Minibinder design against cyanobacterial ArsC

The target is ArsC from Cyanophyceae, a protein of the arsenate reductase family, and the binder is a 93-residue miniprotein.

Target sequence: MKKVMFACRKNSCRSQIAEGFAKTLGVGKIAVTSSGLEAAKVHPGAIEVMGEIGIDITDQTSKSIRDFNPEDYDAVISLCGCGVNLPEGWVLQEIFEDWLIDDPDGQPMETFRRVRDEIKAKVIRLIEQLSR

Starting binder sequence: DFFEKVLEEFRKEFEEMKEKRKKGEKDGDRLRFTYEEKDENGEIRYMMVFVRFDHKKGRLSVKSRLVKKDSKVSKEEREKHEEAHKKIEKLVQ

Modelled complex:
Amino acid sequence: MKKVMFACRKNSCRSQIAEGFAKTLGVGKIAVTSSGLEAAKVHPGAIEVMGEIGIDITDQTSKSIRDFNPEDYDAVISLCGCGVNLPEGWVLQEIFEDWLIDDPDGQPMETFRRVRDEIKAKVIRLIEQLSR
Amino acid sequence: DFFEKVLEEFRKEFEEMKEKRKKGEKDGDRLRFTYEEKDENGEIRYMMVFVRFDHKKGRLSVKSRLVKKDSKVSKEEREKHEEAHKKIEKLVQ
Repeated sequence: MKKVMFACRKNSCRSQIAEGFAKTLGVGKIAVTSSGLEAAKVHPGAIEVMGEIGIDITDQTSKSIRDFNPEDYDAVISLCGCGVNLPEGWVLQEIFEDWLIDDPDGQPMETFRRVRDEIKAKVIRLIEQLSR
Repeated sequence: DFFEKVLEEFRKEFEEMKEKRKKGEKDGDRLRFTYEEKDENGEIRYMMVFVRFDHKKGRLSVKSRLVKKDSKVSKEEREKHEEAHKKIEKLVQ
């Protein structure tokens, strides 16, 4: 079973949404967590848009990638185009992808929904690729 | 060509690393180098190069990765990346 880290700058929105989808859709296929270059708080907008589709992420937390060992993971996915800023051990992972997804913070809820749906599609494809 | 630019800019940064090493600065035994550009199709790609002193071998070692944002690295790009990596290994020795 592949172990996946989803990362963005603050681990507040995009990577939390990805974790929520991956935990829900990837049950028994992948193990997941999320983190950021710095820890902050889970964004209320992320909780809201995931709740709109029946996925409860209220128990997820914002975490620093520095608290995790890259050797425990098989893949790292950056969701903010910030892969260039990840620590060396993460950049050199077996599987490294850098997704360029808009930051919905400070935007209308319709932007959060668009970003959520984009992340869902990418996570589904990722689970399929990692489960082969 | 992207890889020629990578080599040119890496050489400059490696000379700075060597000067720090001569001065005994703390970071003179490692280098993290990145070169990024937008390609002809508007896609963003970058190459990262990590140089570190390998205490087991008693010499500098090189690791690198080529990344494209939102797309896949082609076979041709992987081959050119390997060639560039080997040239960097030679420069470091």

The target site runs from G81 to L100 and includes K122. It offers hydrophobic V84, V91 and L92 on helical turns, acidic E88, and a strand from F96 to L100. The binder faces it with three strands and a loop.

All structures and binding outcomes here come from prediction, not measurement. Each candidate carries swaps in the binder and is compared with the parent, the best design so far.

1. Y46F, K63R, R65L and K72Y together send computed binding far down. The candidate has no reliable pose. Phenylalanine cannot keep Y46's hydrogen bond to target D98, nor leucine R65's bonds to the backbone of target V91 and Q93, so lost polar anchors may be responsible.

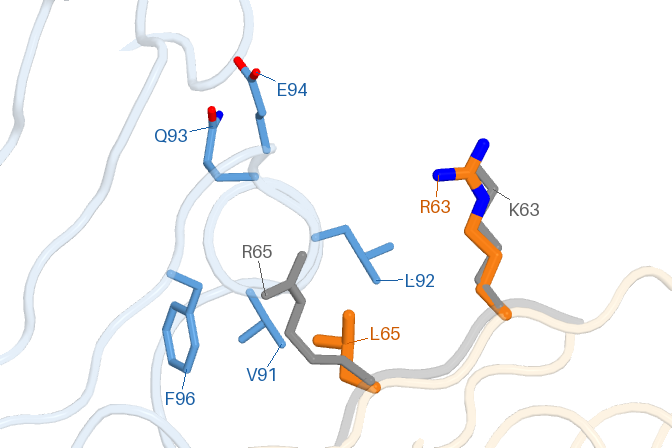
R65L and K63R overlaid on the parent's pose near target V91, L92 and Q93, with old side chains gray, new ones orange and target residues blue. These views use one predicted model apiece and draw its polar contacts as dashes; the discussion ignores those that don't recur across predictions.

2. With F50M, K69L, D70S and K72L, the candidate comes out far behind in the prediction and cannot be placed with confidence. In the parent, F50 rests on target E88, V91 and L92, while D70 forms a salt bridge with target K122 that serine cannot make.

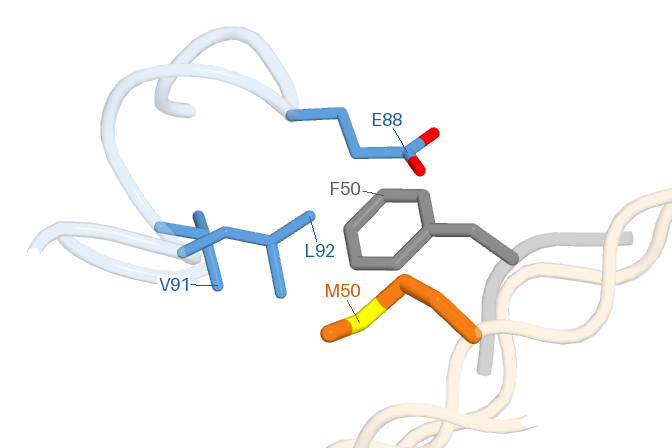
F50M beside target E88, V91 and L92.

3. R65K alone raises computed binding and becomes the parent. Lysine still lies against target V91 and F96 and bonds to the Q93 backbone, but gives up arginine's bond to the V91 backbone. Its slimmer tip may fit better, though the contacts do not explain the gain.

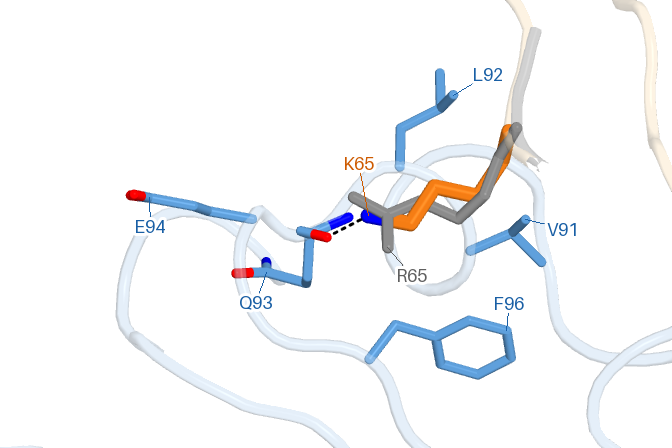
R65K with target V91, Q93 and F96.

4. R32H alone is predicted to destabilize the complex greatly. Arginine hydrogen-bonds to the backbone of target V84 and L86, whereas histidine only grazes them. Reaching both probably takes a long side chain with several hydrogen-bond donors.

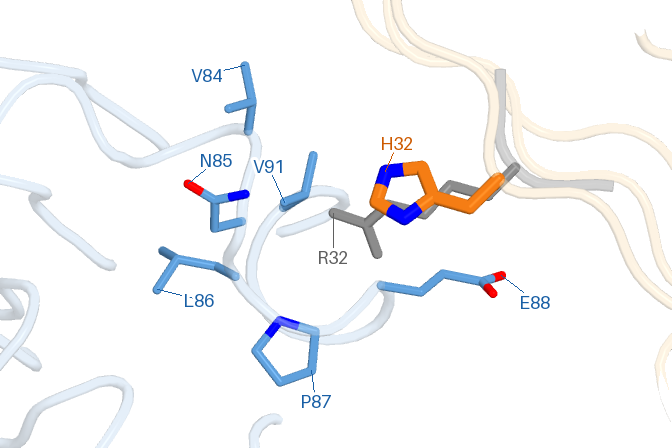
R32H next to target V84 and L86.

5. Combining R32Q, G58E, K65R and K72H lowers computed binding sharply. Q32 loses both backbone bonds, H72 loses lysine's bond to target Q129, and position 58 makes no steady contact. R65 regains its bond to the target V91 backbone, but candidate 3 favored lysine even without that bond.

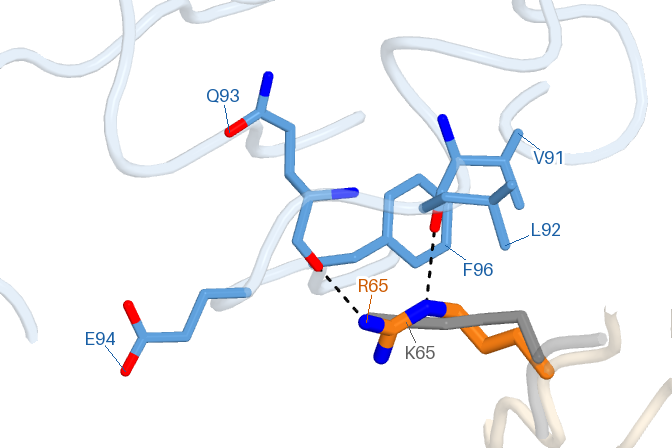
K65R among target V91, Q93 and F96.

6. The set M48Q, R52Y, K65I and K69E falls far behind in the prediction, with no dependable pose. It replaces three positive side chains, including R52, which pairs with target E88. It also puts an acid where K69 lay against target D98, which could cause repulsion.

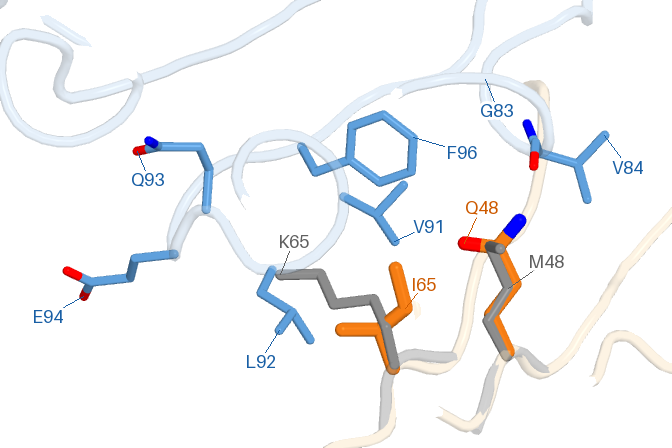
K65I and M48Q overlaid on the parent's pose near target V84, V91 and F96.

7. M48Y, R52N, K65M and D70L are predicted to destabilize the complex severely. The pose shifts. Y48 keeps target V84 but loses V91, N52 hardly reaches E88, and M65 drops the bond to Q93. L70 retains none of aspartate's contacts with target D98, W99, L100 and K122. New contacts from binder K63 and V67 evidently do not compensate.

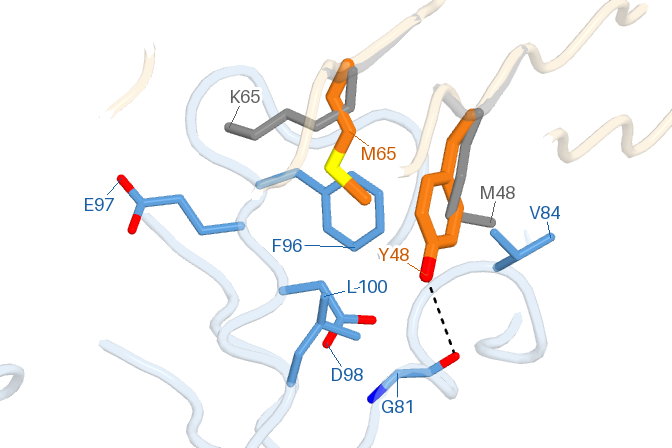
K65M and M48Y near target V84, F96 and E97, with the old binder overlaid on the new pose.

8. Computed binding drops steeply with R32Q, F50W, K69E and D70E. No trustworthy pose emerges. Glutamate keeps the charge at position 70 but lengthens the side chain. That change cannot be judged separately, since R32's backbone bonds and F50's packing are also at stake.

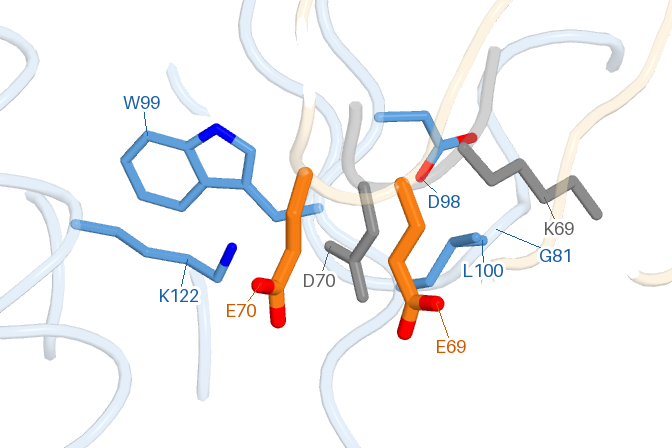
D70E and K69E by target D98, L100 and K122.

9. With D27E, Y35H, R45L and K69I, the candidate comes out ahead in the prediction and is the new parent. Only position 69 steadily touches the target. Isoleucine loses lysine's bond to the target G81 backbone but stays against D98 and L100, and binder Y46 gains contact with target G83. A hydrophobic group may suit the spot beside L100, though no swap is isolated.

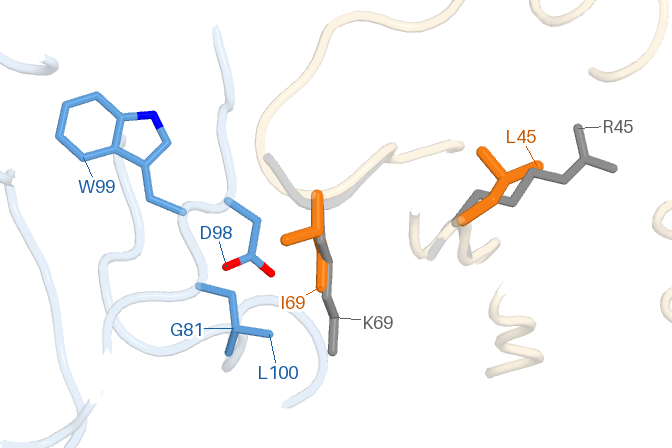
K69I and R45L with target G81, D98 and L100.

10. R32P, F50M, R52Q and K65R take computed binding far down, leaving the pose uncertain. Proline cannot supply R32's bonds to target V84 and L86, and lacks the backbone NH that a strand uses for pairing, so the binder's own sheet may suffer too.

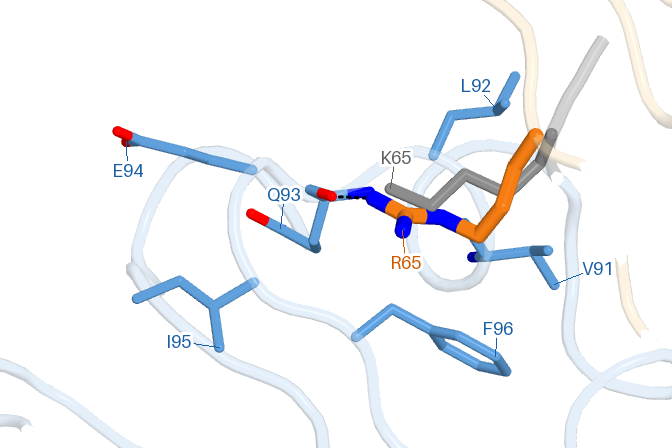
K65R beside target V91, Q93 and F96.

11. K38E, K65R, D70G and A84L leave the candidate far behind in the prediction. Binder positions 38 and 84 make no steady target contact. G70 keeps the backbone-to-backbone bond with target D98 but loses W99, L100 and K122, suggesting that those contacts need the side chain. The less favored arginine also returns at 65.

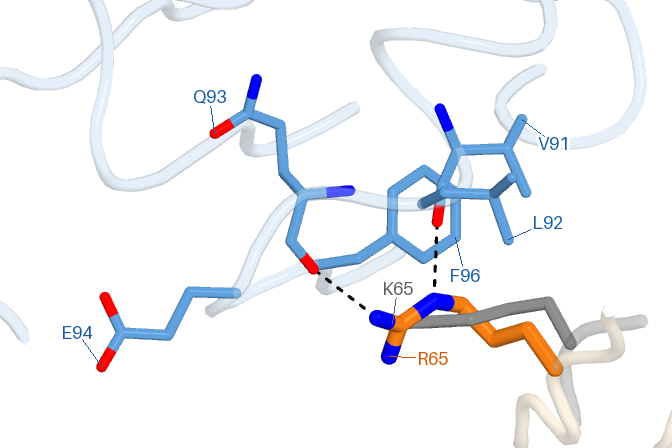
K65R against target V91, Q93 and F96.

12. For R32Q, I44L, K63L and K68L, computed binding goes down by a large margin. L63 still rests on target L92, and positions 44 and 68 have little contact to lose. Q32, however, only brushes target V84, and binder F50 loses target V91. The missing arginine is the likeliest cause, given candidate 4.

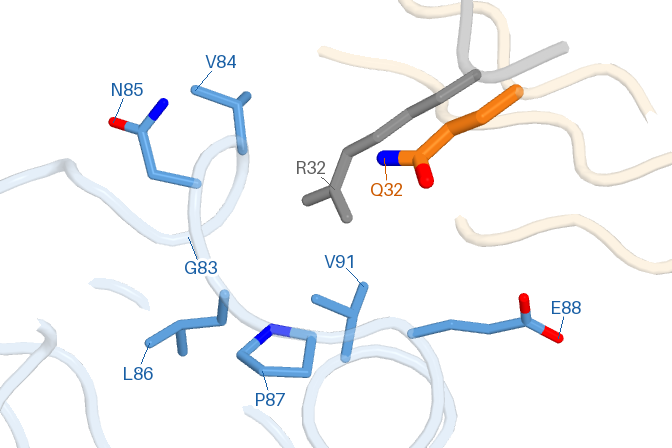
R32Q near target V84, L86 and V91.

13. Y46R, F50H, S64F and D70L are predicted to destabilize the complex heavily. No convincing pose is found. Two aromatics that cover target V84, V91 and L92 become more polar, while the acid paired with target K122 becomes hydrophobic. Each is a plausible mismatch.

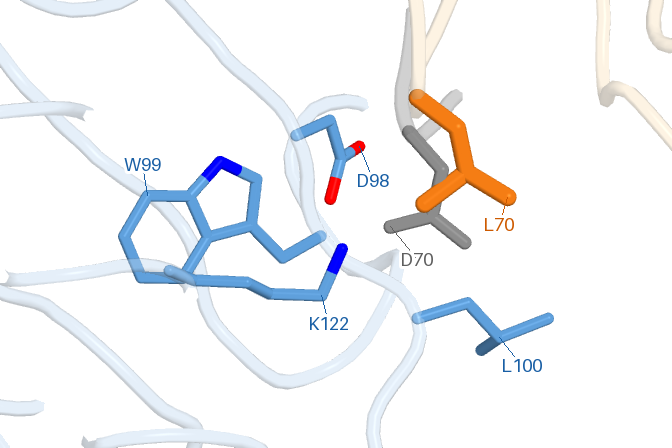
D70L overlaid on the parent's pose by target D98, W99, L100 and K122.

14. The prediction puts R32I, M48W, K65Y and I69K far behind, without a settled pose. Isoleucine's side chain cannot hydrogen-bond to target V84 or L86. Large rings at 48 and 65, both of which adjoin target V91 in the parent, may also crowd the interface.

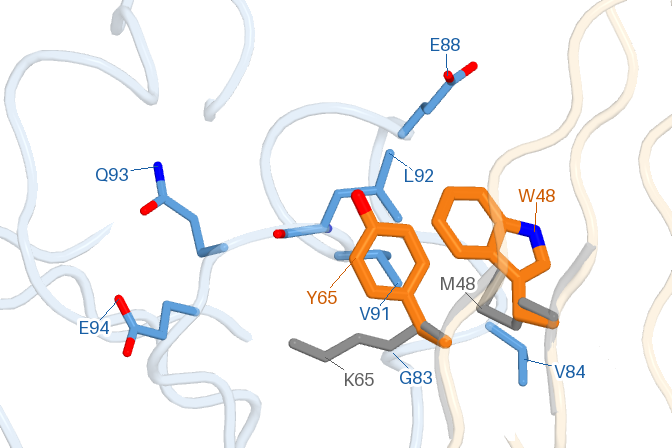
K65Y and M48W overlaid on the parent's pose near target V84, V91 and Q93.

15. R30Q, I44R, I69T and K72D lower computed binding. R44 gains a bond to the target G81 backbone, but T69 loses target L100. D72 replaces a salt bridge to target E97 with two nearby negative charges. These costs appear to outweigh the new bond.

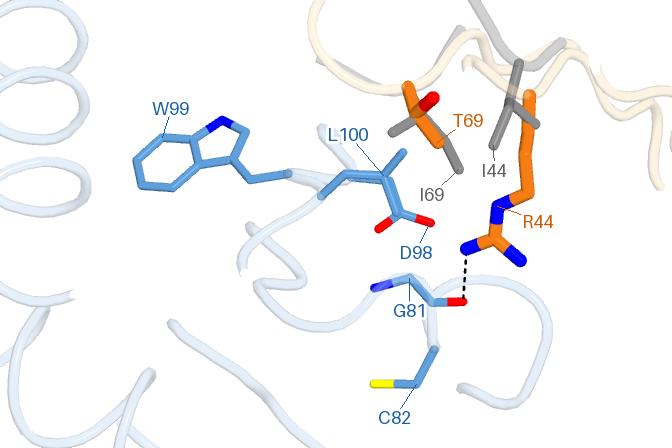
I69T and I44R with target G81, D98 and L100.

16. With Y46H, F50P, I69V and K72R, computed binding falls a long way. V69 keeps isoleucine's contacts, but H46 loses target G83 and D98, P50 loses V91 and L92, and R72 makes no salt bridge to E97. Reduced cover of the hydrophobic patch, and proline within a strand, probably contribute.

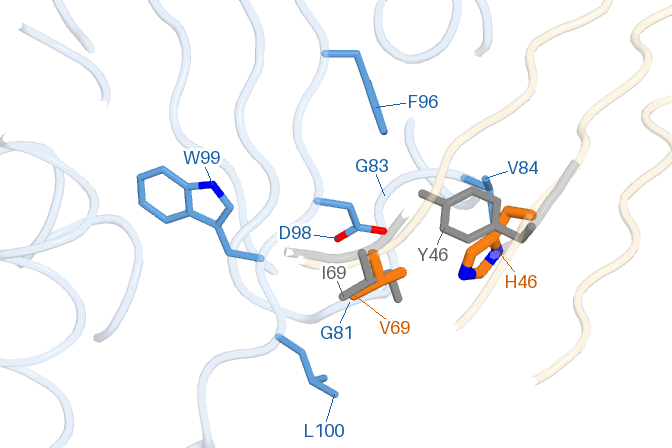
Y46H and I69V beside target G83, V84, D98 and L100.

17. T34V, M48V, R52N and V73P are predicted to stabilize the complex, and this candidate becomes the parent. Both new valines rest on target V84, although V48 loses V91. N52 trades the salt bridge with target E88 for a hydrogen bond, and P73 makes no steady contact. Binder Y46 loses target G83 but gains a bond to the V84 backbone. Compact, strand-favoring valines may fit V84 better, but the credit cannot be divided.

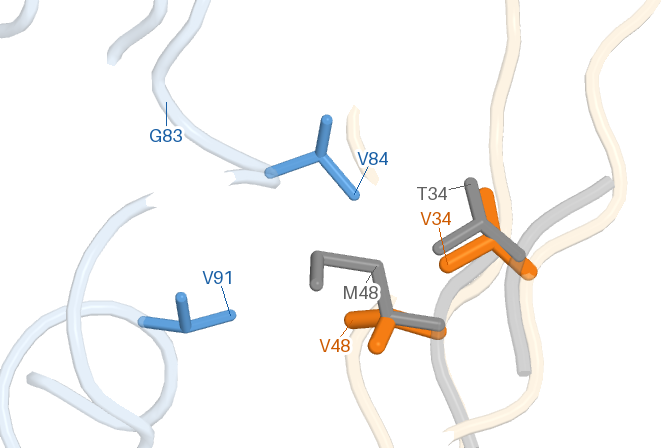
M48V and T34V around target G83, V84 and V91.

18. R32Q, K65R, D70F and K72M come out far behind in the prediction. Q32 bonds to the target V84 backbone but not L86, and F70 keeps only contact with target L100. Binder Y46 also loses its bond to V84. A new salt bridge from binder R30 to target E88 apparently cannot offset these losses.

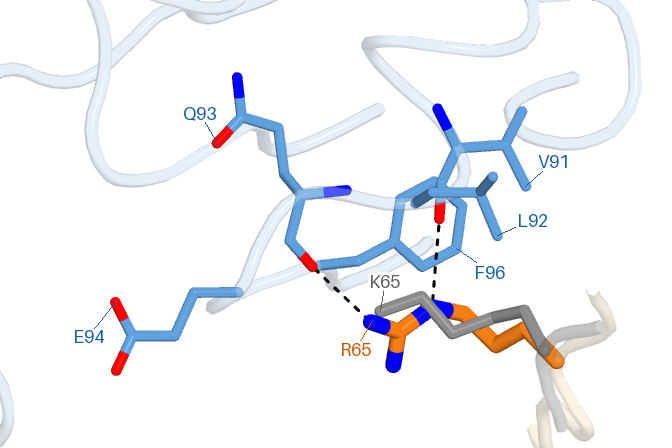
K65R alongside target V91, Q93 and F96.

Candidate 17 is the best overall, with a confidently modelled interface and computed binding far above the start. It carries D27E, T34V, Y35H, R45L, M48V, R52N, R65K, K69I and V73P.

Final binder sequence: DFFEKVLEEFRKEFEEMKEKRKKGEKEGDRLRFVHEEKDENGEILYMVVFVNFDHKKGRLSVKSKLVKIDSKPSKEEREKHEEAHKKIEKLVQ

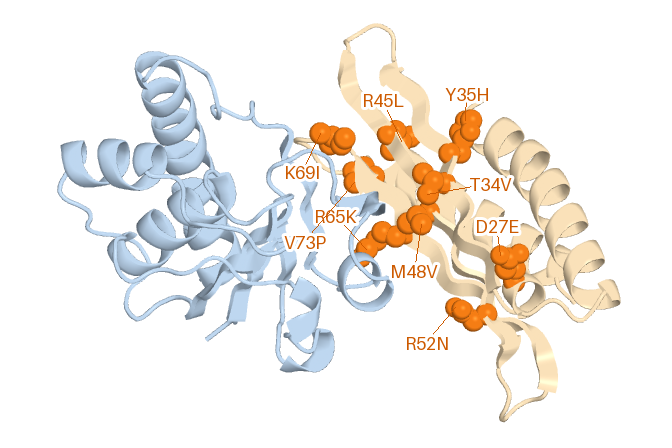
The final complex, with the target pale blue, the binder pale orange and side chains that differ from the start as orange spheres.

The predictions favor a binder that covers the target's hydrophobic patch and hydrogen-bonds to the backbone around it. Single swaps give the clearest evidence. Arginine is favored over histidine at binder position 32, where it holds the target V84 and L86 backbone, and lysine over arginine at 65, beside target V91, Q93 and F96.

The remaining preferences are inferred from combined swaps. Binder D70 links target D98, W99, L100 and K122, and every candidate replacing it falls far behind in the prediction. The same holds for Y46, which covers target V84 and bonds to D98, and F50, which covers V91 and L92. The best design also has compact hydrophobic side chains at 34 and 48 against target V84, at 67 against F96 and at 69 against L100, with neutral, polar N52 bonding to E88.

The predictions argue against shortening R32, bulky rings at 48 or 65, proline in the contacting strands, and acids at 69 or 72 beside target D98 and E97. An added hydrogen bond or salt bridge does not by itself raise computed binding.